# Mutations in a nanobody designed against Ubc12

The starting design is a 122-residue nanobody (VHH) that sits against helices and adjoining loops of the *Xenopus laevis* NEDD8-conjugating enzyme Ubc12. All structures and binding effects described here are computed rather than measured.

Target: MIKLFSLKQQKKEEESAGGTKGSSKKASAAQLRIQKDITELNLPKTCEIEFSDHDDLLNFKLVICPDEGFYKGGKFVFSFKVGQGYPHDPPKVKCETMVYHPNIDLEGNVCLNILREDWKPVLTINSIIYGLQYLFLEPNPEDPLNKEAAEVLQNNRRLFEQNVQRSMRGGYIGSTYFERCLK

Starting design: QVQLQESGGGLVQAGGSLRLSCTTSGFTFEYYDLSWFRQAPGEEREFVGAISAIDGNTYYADSVKGRFTISRDNAKNTFYLQMNSLKTEDTAVYYCAAVNLFRPRSSEEYYWGQGTQVTVSS

Here is the predicted structure of the unmutated complex.
Amino acid sequence: MIKLFSLKQQKKEEESAGGTKGSSKKASAAQLRIQKDITELNLPKTCEIEFSDHDDLLNFKLVICPDEGFYKGGKFVFSFKVGQGYPHDPPKVKCETMVYHPNIDLEGNVCLNILREDWKPVLTINSIIYGLQYLFLEPNPEDPLNKEAAEVLQNNRRLFEQNVQRSMRGGYIGSTYFERCLK
Amino acid sequence: QVQLQESGGGLVQAGGSLRLSCTTSGFTFEYYDLSWFRQAPGEEREFVGAISAIDGNTYYADSVKGRFTISRDNAKNTFYLQMNSLKTEDTAVYYCAAVNLFRPRSSEEYYWGQGTQVTVSS
């Protein structure tokens, strides 16, 4: 079975066959690649990127405000830390907003394949942003980081929706208090 | 449940054109990579082309580059293969496929249509 990522990688290698290496001592491979990825961003209308230091492209925040699905009306902030191994290593991504979600735990760890074992250098920051948005469109109860949320989603979709809405308004789900995160 | 259904196949003369459609349901269409494959009798299934969910770029096998075009209509959850300048070598069963590239687990999950026959006569 042929994987589209393999074909994308082949096409990008063909397009870059005549490329010229940079010679700057100030710019690492990670810095050059993140500069390219940022300039080529094509963000969904629900997403916005924030830099606290415009000279530091390796550290930034992503704000997602879903406009459909269970999380409609919420505001969720993710931090990105791009290491010197980028693009061979993925960025480190954390959800800074406390969210009731099967694939995001209460410590902000995110379970998404392209942030871990399925990361490939052909992927970009835009790829990760789309993947994070997808988690809000299609929360998945299989192999969860938040088992309670996953069990509710799997067994009682209406209760899951009520729990998400309560958590976003600010309130308790069981013994856990969720801070208000409405847009 | 995820479903894909091809249509538009048939018999066409060499040099002619056909447009295949793949109608989909049961998933968030714009977040899947969408592909066309084909299989001639006695041969392995072969990649024809794809359109990326992330950037909208299209990719084609060398054998069809310049003759085939992939497009999509997100409002109708449908994507297309426009086949021009058809050759007898293009005779095959054409399959559409979708793959979810954003999931908690590493394993890929390809969803396939049932196929539509394209026959190019000389």

Numbering is sequential along each chain and follows no antibody scheme. The binder's CDR3 loop supplies much of the interface: Phe102 rests among target Ile114, Tyr130, Gly131 and Tyr134, Asn100 hydrogen-bonds to target Tyr134, and Arg103 pairs with target Asp118. In CDR1, Tyr31 lies along the target helix bearing both tyrosines, and in CDR2, Ile54 touches target Ser127. Each round mutates the parent, the best design so far.

## Round 1: Asn100His/Arg103Gly

The Asn100His/Arg103Gly variant should bind more tightly than the starting design, and it becomes the parent. His100 keeps the hydrogen bond and packing with target Tyr134. Gly103 gives up the salt bridge to target Asp118 but retains the backbone hydrogen bonds to target Asn113. A ring may suit the tyrosine, or glycine may relax the loop; this round cannot separate the two.

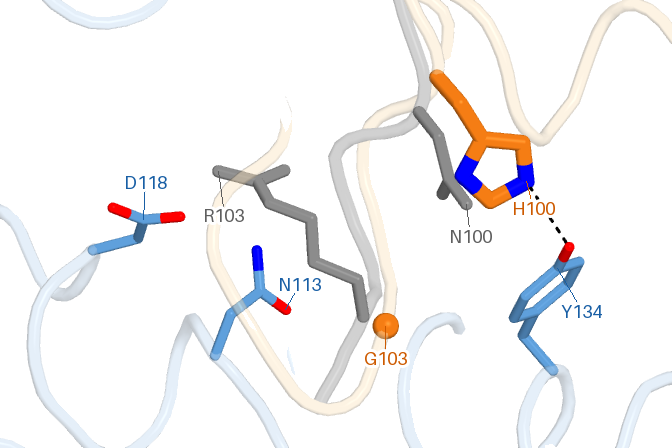
Asn100His/Arg103Gly, with old side chains in gray, new ones in orange, and target Asn113, Asp118 and Tyr134 in blue. The close-ups each come from a single predicted structure, whose polar contacts are dashed; some don't hold up in repeat predictions, and the text doesn't count them.

## Round 2: Ser52Ile/Ile54Val

Carrying Ser52Ile/Ile54Val, the modelled complex appears about as stable as the parent's, and the parent stays. Ile52 packs against target Leu4, which serine only grazed, while Val54 keeps the contact with target Ser127. Other contacts near the target's N-terminus are exchanged with no evident net benefit.

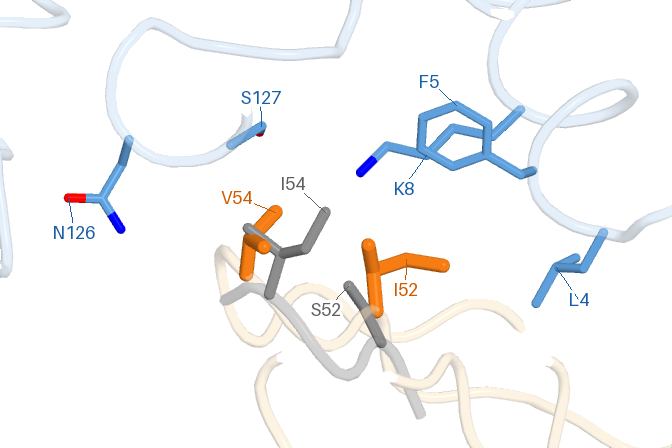
Ser52Ile/Ile54Val with target Leu4, Lys8 and Ser127.

## Round 3: Ser52Gln/Ser107Trp

Under Ser52Gln/Ser107Trp, predicted affinity goes down, and the pair is dropped. The original serines only brush the target's N-terminal region. Larger side chains may crowd the interface, but the variant cannot be placed reliably, so contacts cannot explain the loss.

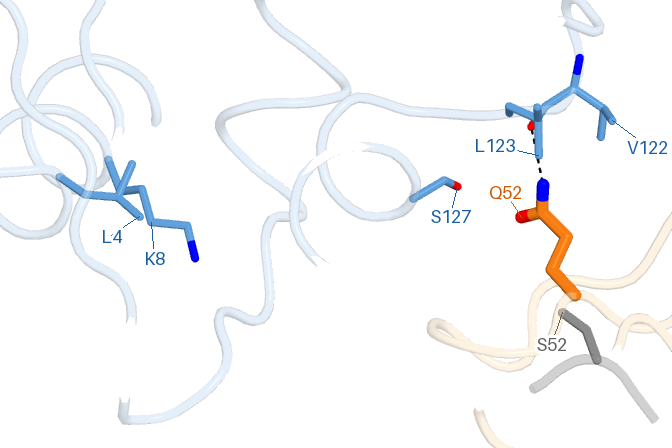
Ser52Gln with target Leu4, Lys8, Val122 and Leu123.

## Round 4: Ile54Val

With Ile54Val alone, computed binding holds steady, and the parent is retained. The shorter side chain touches target Leu123 in place of Ser127, suggesting that isoleucine's extra carbon is dispensable.

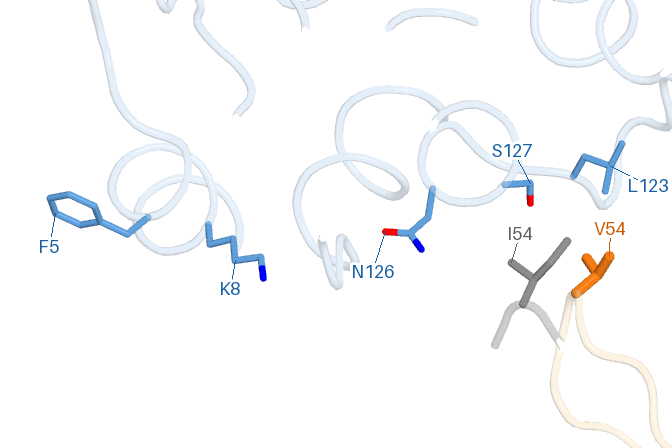
Ile54Val with target Leu123, Asn126 and Ser127.

## Round 5: Phe102Lys/Arg105Gln

The Phe102Lys/Arg105Gln variant is expected to bind far less tightly than the parent and is discarded. In the parent, Phe102 fills the largely nonpolar patch around target Ile114 and Tyr134, and Arg105 forms a salt bridge with target Glu142. Burying a lysine's charge in that patch would plausibly be costly, but the variant's placement is uncertain and neither mutation is tested alone.

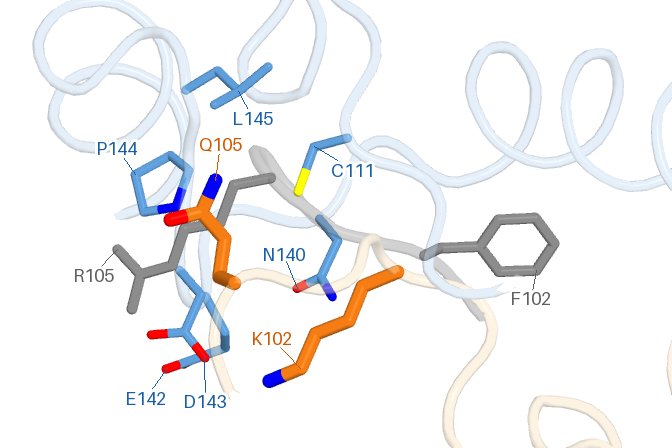
Phe102Lys/Arg105Gln with target Asn140, Glu142 and Asp143, the parent overlaid on the new pose.

## Round 6: Asp33Glu

Carrying Asp33Glu, the modelled complex appears more stable, and this variant becomes the parent. Asp33 lay against target Leu4, whereas Glu33 forms a salt bridge with target Lys120. The binder shifts, bringing Ile54 onto target Asn126 and Tyr130 and letting Asp55 hydrogen-bond to target Thr124. Glutamate's longer reach probably favors this seating.

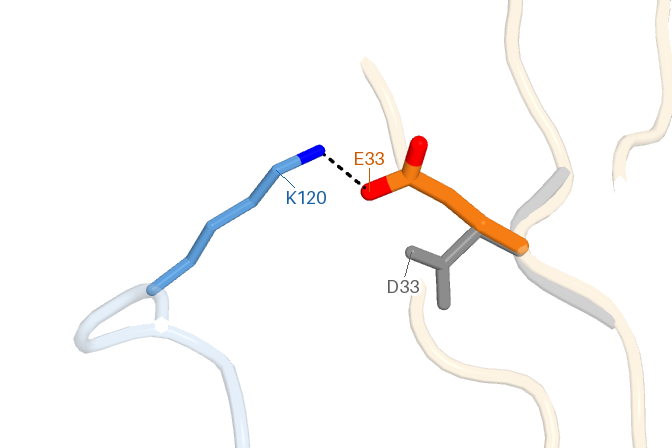
Asp33Glu with target Lys120, the parent overlaid on the new pose.

## Round 7: Asn57Asp/His100Asn

Under Asn57Asp/His100Asn, predicted affinity falls, so the parent stays. Asp57 loses the packing and backbone hydrogen bond that asparagine made with target Val122. Asn100 still hydrogen-bonds to target Tyr134 but no longer packs against it. The binder also shifts, breaking the bridge from Glu33 to target Lys120. Either mutation could be responsible.

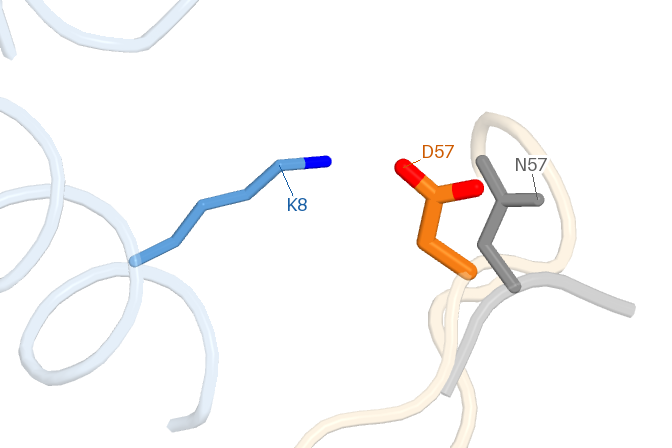
Asn57Asp with target Lys8, the parent overlaid on the new pose.

## Round 8: Glu30Ile/Ile54Val

With Glu30Ile/Ile54Val, computed binding improves, and both mutations are carried forward. Glu30 had no lasting contact, whereas Ile30 lays a nonpolar side chain against target Tyr130. Val54 preserves the contacts with target Asn126 and Tyr130. Ile30 is the likelier contributor, since Ile54Val alone was neutral, although that comparison preceded the shift in pose.

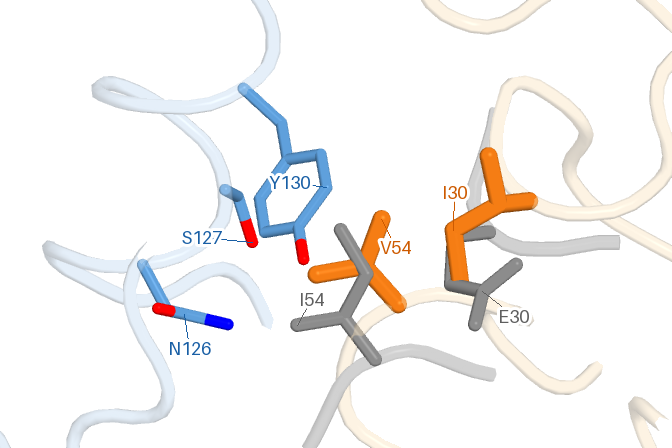
Glu30Ile/Ile54Val with target Asn126, Ser127 and Tyr130.

## Round 9: Ser52Ile

The Ser52Ile variant is predicted to bind more tightly and becomes the parent. Serine made no stable contact, while isoleucine meets target Leu123 in a hydrophobic pairing. In round 2, Ile52 faced target Leu4 instead, so its value seems to depend on how the binder sits.

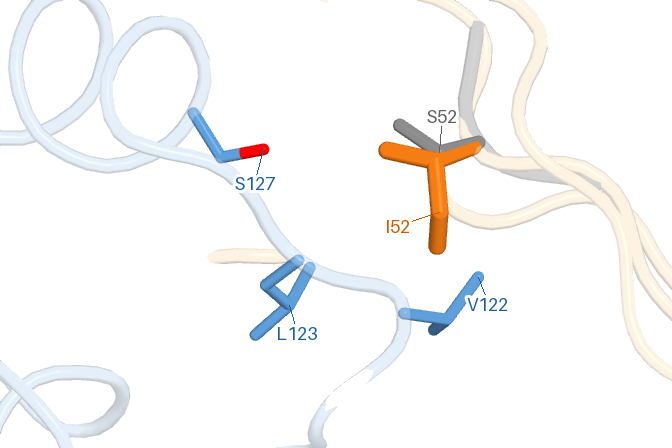
Ser52Ile with target Val122, Leu123 and Ser127.

## Round 10: Glu33Asp/Thr58Tyr

Carrying Glu33Asp/Thr58Tyr, the modelled complex appears less stable, and neither mutation is kept. Asp33 still bridges to target Lys120, and binder residue 58 only skims target Val122 before and after. These contacts do not explain the decline. The shorter acid may strain its surroundings, as Tyr59 loses its packing against target Lys120, but Thr58Tyr could also contribute.

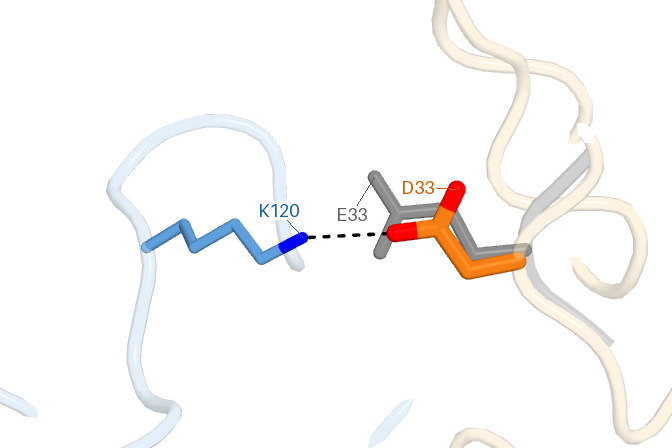
Glu33Asp with target Lys120.

## Round 11: Tyr31His/Leu101Thr

Under Tyr31His/Leu101Thr, predicted affinity holds steady, leaving the parent in place. His31 keeps a ring against target Tyr134. Thr101 largely withdraws from target Leu123 and Asn113, but new backbone hydrogen bonds, from Gly103 to target Asn113 and from Pro104 to target Arg116, may compensate.

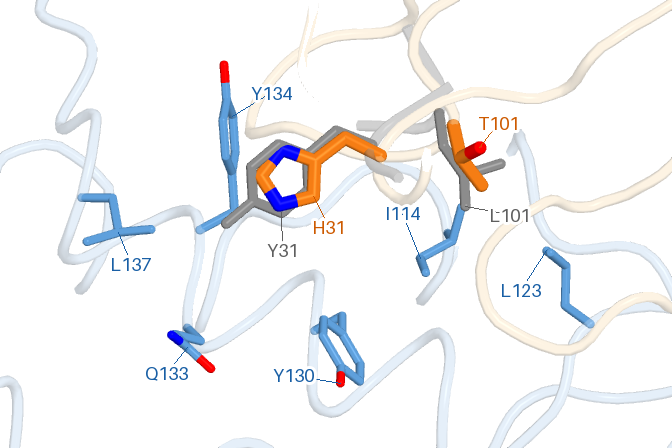
Tyr31His/Leu101Thr with target Ile114, Leu123 and Tyr134.

## Round 12: Ile52Thr/Arg105Ser

With Ile52Thr/Arg105Ser, computed binding is about unchanged, and the parent stays. Thr52 scarcely reaches target Leu123. Ser105 gives up packing against target Asp118 but removes a positive charge near target Lys120. Lost packing and relieved repulsion may cancel, or branched threonine may partly stand in for isoleucine.

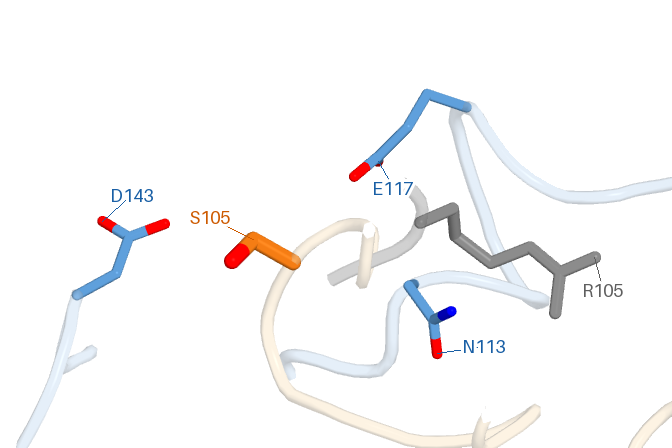
Arg105Ser with target Asn113, Glu117 and Asp143, the parent overlaid on the new pose.

## Round 13: Phe102Gln

The Phe102Gln variant is expected to bind about as well as the parent, which is retained. Glutamine loses the ring's contacts with target Leu112, Tyr130 and Tyr134, yet still packs against target Ile114 and Gly131 and adds a hydrogen bond to the backbone of target Ser127. That bond may offset the lost packing.

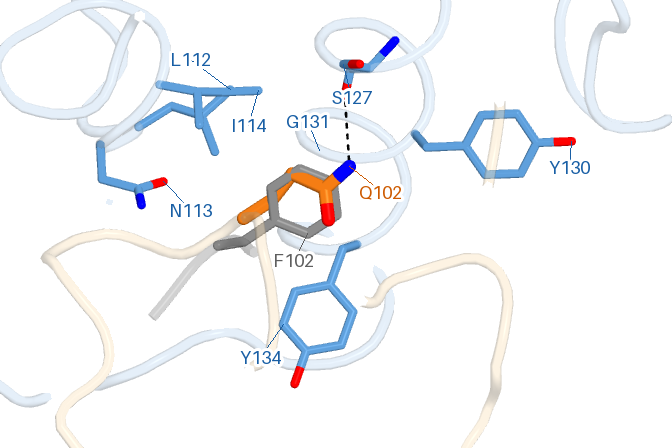
Phe102Gln with target Ile114, Ser127, Tyr130, Gly131 and Tyr134.

## Round 14: Asn57Leu/Leu101Gln

Carrying Asn57Leu/Leu101Gln, the modelled complex appears less stable, and the pair is dropped. Leu57 touches target Val122 and Leu123, but its side chain cannot hydrogen-bond to their backbone. Gln101 keeps its backbone bond to target Asn113 while leaving target Leu123. Polar links from Glu33 and Tyr59 to target Lys120, and from Asp55 to target Thr124, also disappear. As in round 7, Asn57 may be supporting this network, though its role is not isolated.

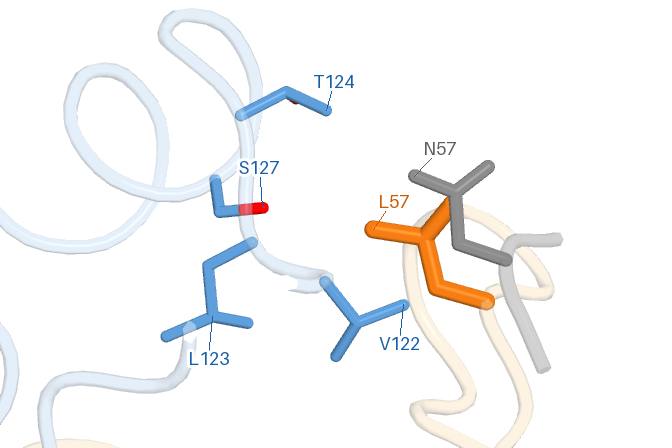
Asn57Leu with target Val122, Leu123 and Thr124.

## Round 15: Arg105Pro

Under Arg105Pro, predicted affinity holds steady, and the parent stays. Proline loses both the contact with target Asp118 and the repulsion from target Lys120, and only grazes target Glu117 and Asp143. Arginine seems to offer little net benefit here.

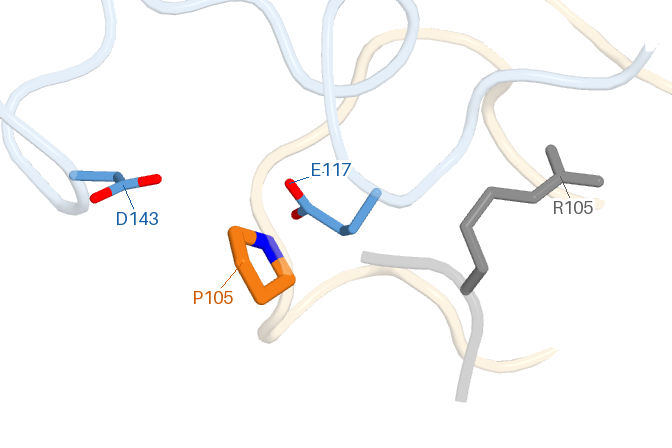
Arg105Pro with target Glu117 and Asp143, the parent overlaid on the new pose.

## The final design

The best design is the round 9 variant, Glu30Ile/Asp33Glu/Ser52Ile/Ile54Val/Asn100His/Arg103Gly. Its interface is confidently modelled, and it is predicted to bind far better than the starting design.

Final design: QVQLQESGGGLVQAGGSLRLSCTTSGFTFIYYELSWFRQAPGEEREFVGAIIAVDGNTYYADSVKGRFTISRDNAKNTFYLQMNSLKTEDTAVYYCAAVHLFGPRSSEEYYWGQGTQVTVSS

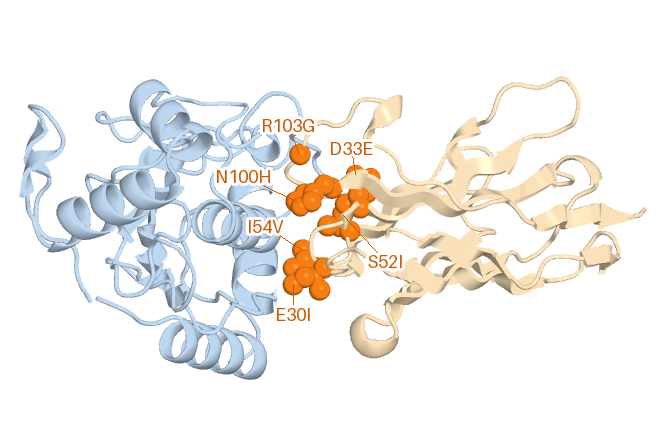
The final complex, with the target in pale blue, the binder in pale orange and side chains that differ from the start as orange spheres.

## What Ubc12 wants from a binder

The predictions favor a binder that grips the target loop from Lys120 to Thr124. That grip uses glutamate at binder position 33 and Tyr59 against target Lys120, a branched side chain such as Ile52 beside target Leu123, and hydrogen bonds from Asn57 to the target Val122 backbone and from Asp55 to target Thr124.

On the adjacent helix, they favor rings at binder positions 31 and 100 against target Tyr134, and aliphatic side chains at 54 and possibly 30 near target Tyr130. Binder position 102 accepts phenylalanine or uncharged glutamine, glycine suffices at 103 for backbone bonding, and 105 is permissive.

The predictions disfavor shortening Glu33, replacing Asn57 with aspartate or leucine, enlarging 52 and 107 to glutamine and tryptophan, and especially placing lysine at 102, although these cautions rest mostly on paired mutations.